# Interface edits in a minibinder against a Petrotoga DUF4351 domain-containing protein

The target is a DUF4351 domain-containing protein from Petrotoga.

Target sequence: MTKIGTSLFEEGVEEGEKELTIKILNKRFGRKLTKELKAKIRKTDEKTIDYIGDNLLEITIEELKELLK

Starting binder sequence: SMLERAIRIMLGTIAIMTNQPNINFLNRVVRKAKKKLKAAKKAGDKPKAADRQGVLDVLQEQVKVHKAAKKRSEDALAAAKAQ

This is the structural model for those sequences.
């Protein structure tokens, strides 16, 4: 796999995880998951998105806001 | 052309590789969501059970979407290889 091919794979996986996370949190929180919070999820780093994903069913809106602050 | 075939094979392979981790992630969360739904039903907590069912429905829809995307990528890859 070329260096470019590897980079596309990693970006695709991370982007997919973020969008899945947003869809699920949208269902859980409704309007509390604001456009601003969604933008912060999309900009956050790999460690943070992994943490959110591991706690997707338990995380509160307050924890989410604090984690993305 | 041979170049076009090589590019389509590479892109198809990347698409399949990208979809599989998302399917694996979703399946893990589905298992957790099913356990939480079962526990809420056993406890008689109707509001919590309804909430957990809603989340499970979203998760299962996303599994369906990603499996279909993977299937399309597999078919495209097979077609590219047959050229």
């Amino acid at each position: 796999m070329t260096k470019i091919g590897t980079s596309l794979f990693e970006e695709g996986v991370e982007e997919g995880e973020k969008e899945l996370t947003i869809k699920i949190l949208n269902k859980r929180f409704g309007r509390k998951l604001t456009k601003e919070l969604k933008a912060k999820i999309r900009k956050t780093d790999e460690k943070t998105i992994d943490y959110i994903g591991d706690n997707l069913l338990e995380i509160t809106i307050e924890e989410l806001k604090e984690l993305l602050k | 052309s041979m170049l076009e075939r090589a590019i389509r094979i590479m892109l198809g392979t990347i698409a399949i590789m990208t979809n599989q981790p998302n399917i694996n992630f979703l399946n893990r969360v589905v298992r957790k969501a099913k356990k939480k739904l079962k526990a809420a039903k056993k406890a008689g907590d109707k509001p919590k059970a309804a909430d957990r069912q809603g989340v499970l429905d979203v998760l299962q829809e996303q599994v369906k979407v990603h499996k279909a995307a993977k299937k399309r990528s597999e078919d495209a890859l097979a077609a590219a290889k047959a050229q």

All structures and effects on binding described here are computational predictions, not measurements.

## 1. T18I

In helix 1 of the starting binder, the initial reference, T18 rests against target G12 and V13. With T18I, predicted affinity is essentially unchanged, and the edit is not kept. Isoleucine additionally reaches target F9, but that contact alone appears to add little.

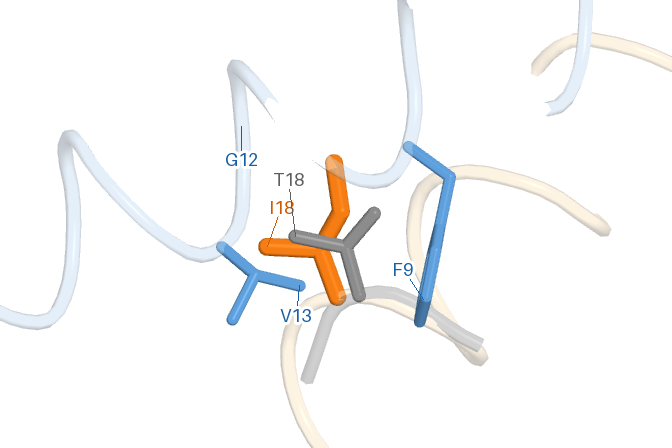
T18I beside target F9, G12 and V13, with the old side chain in gray, the new one in orange and target residues in blue. These views use one predicted model apiece and draw its polar contacts as dashes; only those that persist from model to model count as bonds in the text.

## 2. N22L

N22L replaces a helix 1 asparagine that lies over target G16 and L20. Computed binding goes up sharply, and this mutant becomes the reference. Leucine keeps both neighbors and adds target E17; elsewhere, binder V58 gains target K23 and binder H66 leaves target L20. Glycine exposes the target's helical backbone, and leucine probably covers this patch without the cost of burying a polar amide.

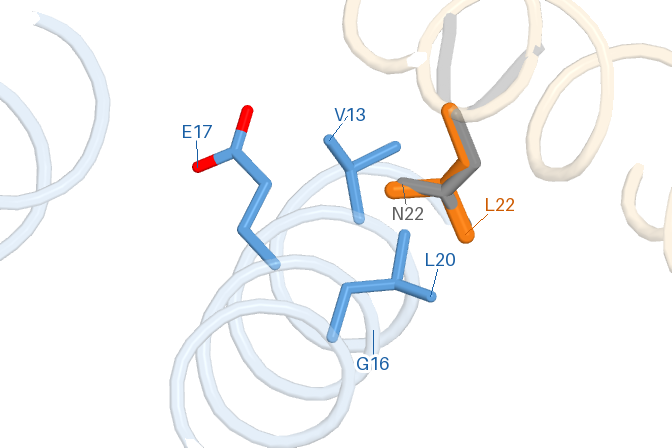
N22L with target V13, G16, E17 and L20.

## 3. L26F, K32M and A33L

These edits alter helix 1, where L26 touches target L20, K32 hydrogen-bonds to the backbone of target D54, and A33 grazes target L57. The mutant is predicted to bind far worse and is discarded. It cannot be placed reliably on the target, so its contacts are unknown. Crowding by the larger side chains and loss of the hydrogen bond are both possible causes.

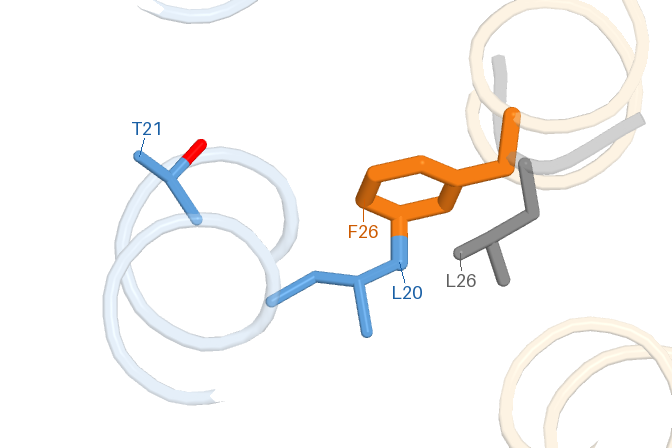
L26F with target L20 and T21.

## 4. I14V and M17L

On binder helix 1, I14 sits among target M1, G5, L8 and F9, while M17 meets target M1 and F9. Together, I14V and M17L are predicted to weaken binding, so the reference stands. V14 has no persistent target contact, and L17 retains only F9. Shorter reach into this nonpolar patch likely explains the loss, although the edits cannot be separated.

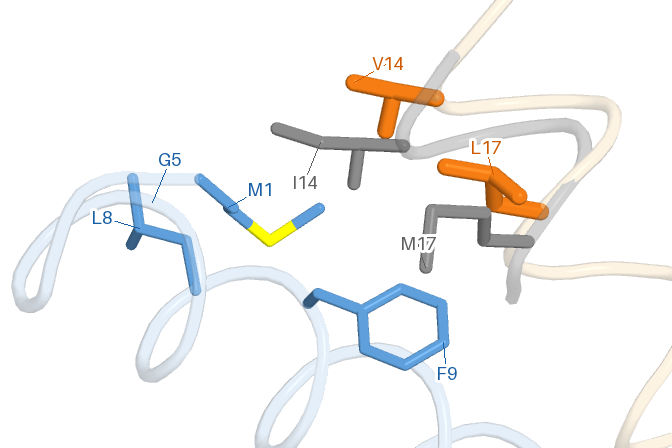
I14V and M17L with target M1, G5, L8 and F9.

## 5. M17R

M17R puts a charged side chain where the binder's methionine meets target M1 and F9. Predicted affinity is much lower, and methionine stays. Arginine touches the same residues, which suggests a chemical mismatch: its charge is probably poorly solvated against these hydrophobic side chains.

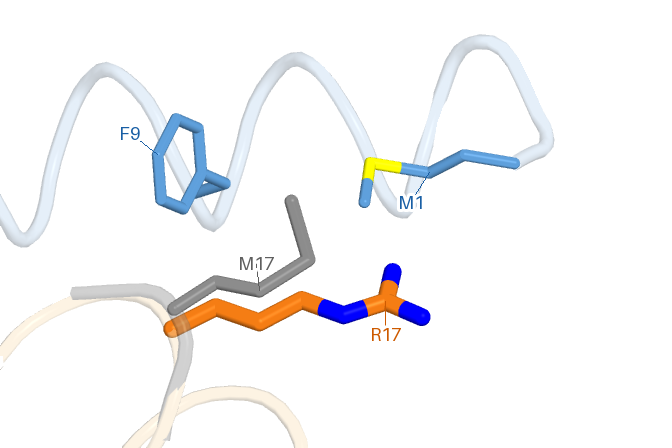
M17R with target M1 and F9.

## 6. F25V and Q62Y

Binder F25, on helix 1, spans target L20 and G53, and Q62, on helix 2, lies against target L20 and K23. The paired edits are predicted to destabilize the complex severely and are dropped. No dependable bound arrangement emerges. Valine may leave a cavity where the ring was, or tyrosine may crowd its neighbors.

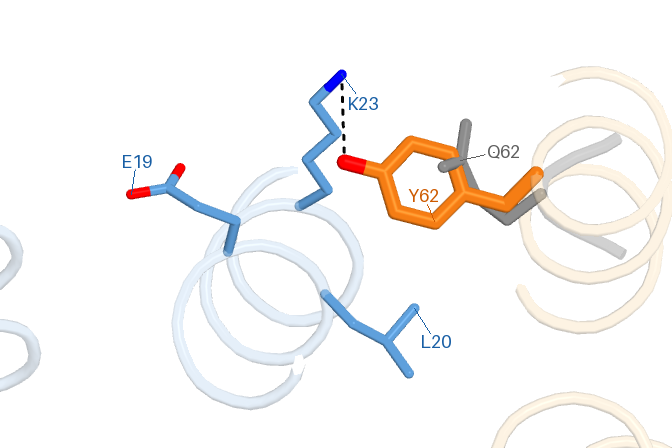
Q62Y with target E19, L20 and K23.

## 7. T18I and K36E

T18I returns at the site facing target G12 and V13, now with K36E, which replaces a helix 1 lysine that touches target L57 and forms a salt bridge with target E58. Computed binding goes up, and both edits enter the reference.

I18 again adds target F9. E36 keeps L57 but sits near the like charge of E58. Binder K32 and R52 gain contact with L57, R52 also hydrogen-bonding to its backbone, while binder V58 loses target K23 and I24. Since T18I alone is neutral in an earlier background, the gain may depend on the combination or on this rearrangement; the charge reversal does not itself explain it.

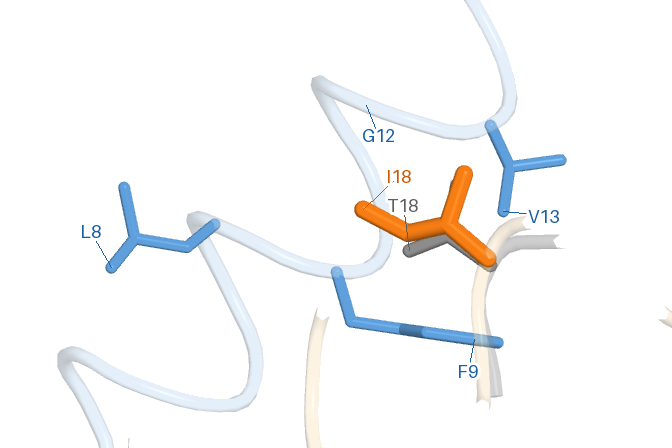
T18I with target L8, F9, G12 and V13.

## 8. L22F, L26P and V55N

Binder L22 covers target G16, E17 and L20, binder L26 also meets L20, and V55 on helix 2 leans on target R28. With all three edited, predicted affinity is far lower, and none is kept. The binding geometry is too uncertain to assign contacts. Proline plausibly disrupts helix 1, though a bulky ring at 22 or a polar group at 55 could contribute.

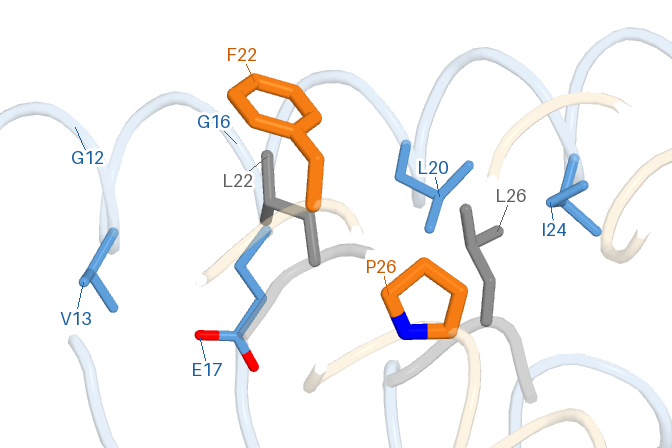
L22F and L26P with target G12, V13, G16, E17, L20 and I24.

## 9. M10F and V65E

M10 on binder helix 1 only brushes target T2, and V65 on helix 2 makes no lasting target contact. Computed binding holds about level after M10F and V65E, leaving the reference in place. F10 settles against target G5, while E65 stays out of the interface. Binder L22 and H66 pick up target V13 and L20, respectively, without evident benefit.

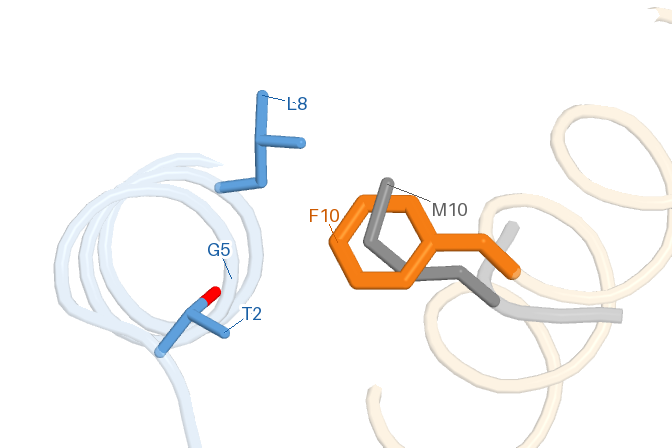
M10F with target T2, G5 and L8.

## 10. V29I

V29I enlarges a helix 1 residue that contacts target L56 and L57. The mutant is predicted to bind about as well as the reference and is not adopted. Isoleucine keeps the same partners, binder A33 gains target L57, and binder F25 trades target L56 for E17. The extra carbon seems merely to redistribute packing.

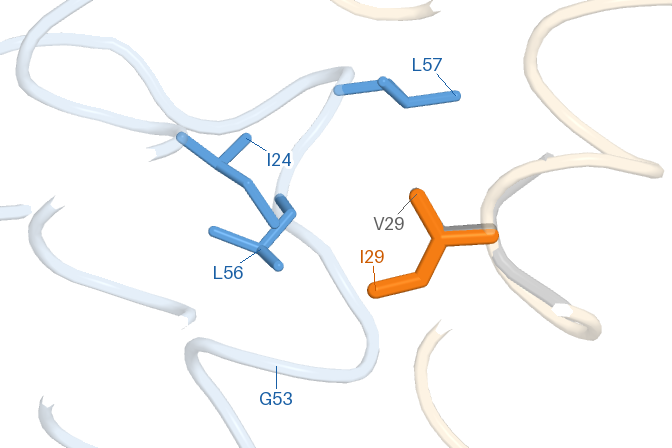
V29I with target I24, G53, L56 and L57.

## 11. V30I

V30I changes the next helix 1 residue, which has no consistent contact with the target. Predicted affinity stays about the same, and valine is retained. Isoleucine finds no partner either, as expected for a position outside the binding face.

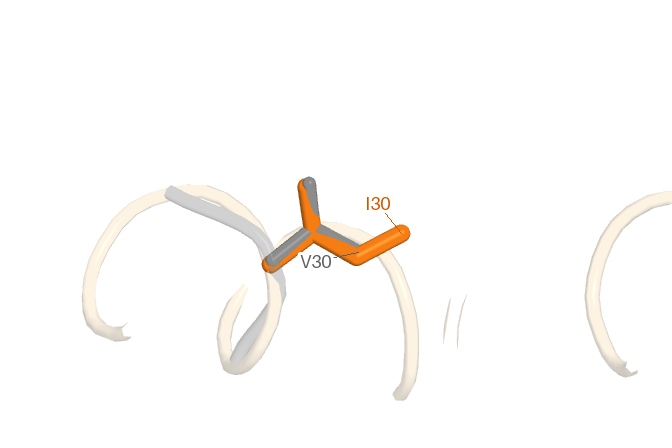
V30I, with no target residue near enough to draw.

## 12. I18W and E36Q

Binder I18 fits against target F9, G12 and V13, and binder E36 touches target L57 close to E58. I18W and E36Q together are predicted to weaken binding and are set aside. W18 loses V13, whereas Q36 keeps L57 and hydrogen-bonds to E58. Because the change at 36 looks benign, an oversized tryptophan is the likelier cause, though it is not tested alone.

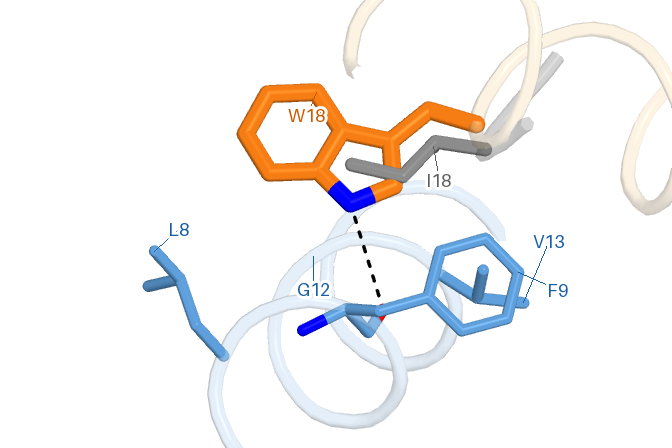
I18W with target L8, F9, G12 and V13.

## 13. E36K, R52Y and A80V

Binder E36 lies beside target L57 and E58. On helix 2, R52 contacts L57 and hydrogen-bonds to its backbone near the like charge of target R28, while A80 has no regular partner. The edits leave computed binding about where it was and are not carried forward.

K36 restores the salt bridge to E58, but Y52 disengages, and binder K32 and V55 lose target L57 and R28, respectively. These gains and losses may cancel.

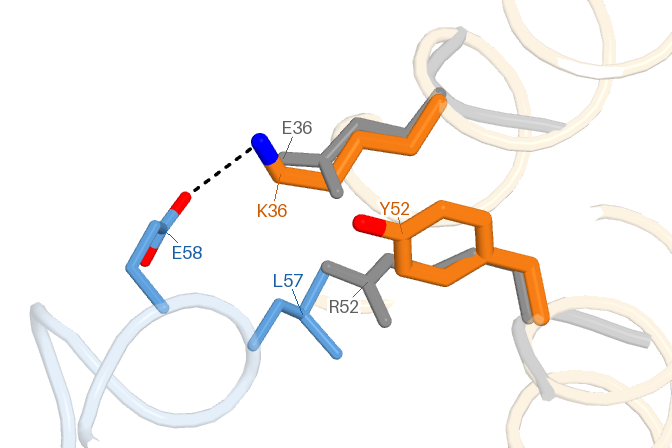
E36K and R52Y with target L57 and E58.

## 14. M10F, P21A and S73A

On helix 1, M10 skims target T2 and P21 touches target F9 and V13; S73 on helix 2 lies outside the interface. This combination is predicted to stabilize the complex and becomes the reference.

F10 now meets target I4, G5 and L8, and A21 keeps the proline's partners. Binder L22 gains target V13 and binder F25 gains target E17, while binder I14 loses F9. Removing proline may regularize helix 1 and help seat the ring. That would fit the neutral result for M10F in mutant 9, but no edit is isolated here.

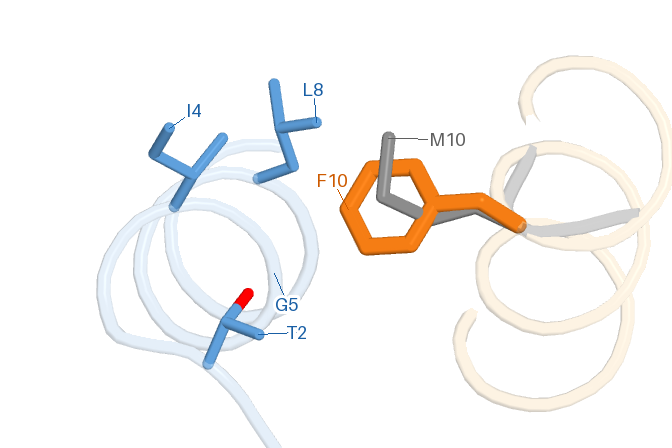
M10F with target T2, I4, G5 and L8.

## 15. L11F and V55S

Binder L11, on helix 1, has no sustained target contact, whereas binder V55 rests on target R28. Predicted affinity is similar with L11F and V55S, and neither is kept. F11 just reaches target L8, and S55 only grazes target I24, K27, R28 and L57. Among several other shifts, binder D51 forms a salt bridge with R28, perhaps offsetting the lost valine packing.

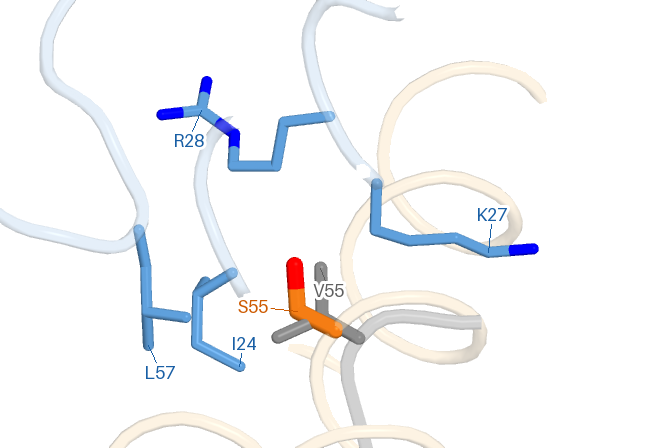
V55S with target I24, K27, R28 and L57.

## 16. L59V

L59V shortens a helix 2 side chain that contacts target I24. Computed binding shows no clear change, and the reference is retained. Valine still reaches I24. Binder V55 gains target I24 and L57, and binder D51 pairs with target R28, but binder V29 loses target L56 and L57, suggesting an even trade between the helices.

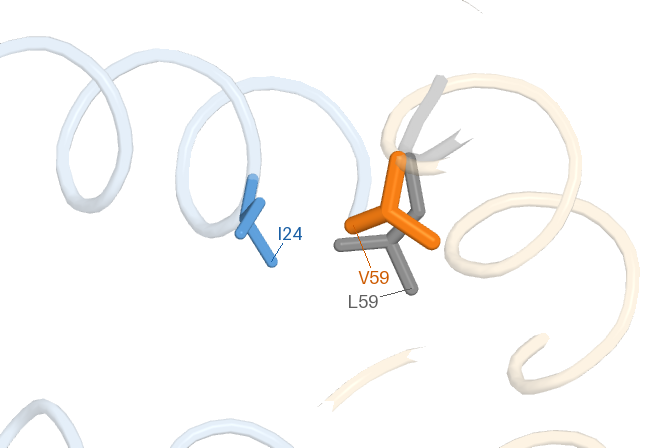
L59V with target I24.

## Final design and interface preferences

The best design is mutant 14, which carries M10F, T18I, P21A, N22L, K36E and S73A. Its interface is modelled with confidence, and its predicted affinity is far higher than that of the starting binder.

Final binder sequence: SMLERAIRIFLGTIAIMINQALINFLNRVVRKAKKELKAAKKAGDKPKAADRQGVLDVLQEQVKVHKAAKKRAEDALAAAKAQ

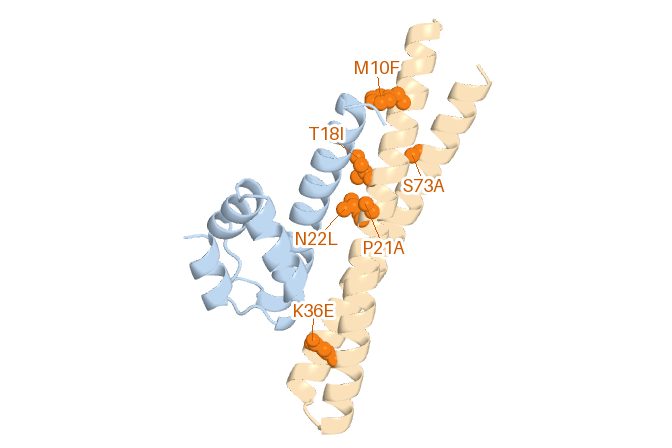
The whole final complex, with the target in pale blue, the binder in pale orange and side chains that differ from the start as orange spheres.

The predictions favor a continuous nonpolar stripe along binder helix 1, covering target G5, G12 and G16 and the neighboring L8, F9, V13 and L20. The clearest preference is for leucine over asparagine at binder position 22. F10, I18 and A21 suit this stripe, although their gains appear only in combinations. Binder I14, M17, F25 and L26 are best kept as sizeable hydrophobic residues, on evidence mostly from grouped edits, and either valine or isoleucine serves at 29.

The edge around target R28, L57 and E58 appears more tolerant. Either charge can be accommodated at binder position 36, and a salt bridge there does not ensure higher predicted affinity. Helix 2 supports the interface through R52, V55, V58, L59 and Q62, and accepts smaller residues at 55 and 59. The predictions disfavor arginine at 17 and, less certainly, shortened side chains at 14 or 25, bulky aromatics at 18, 22, 26 or 62, and proline within the binding helix.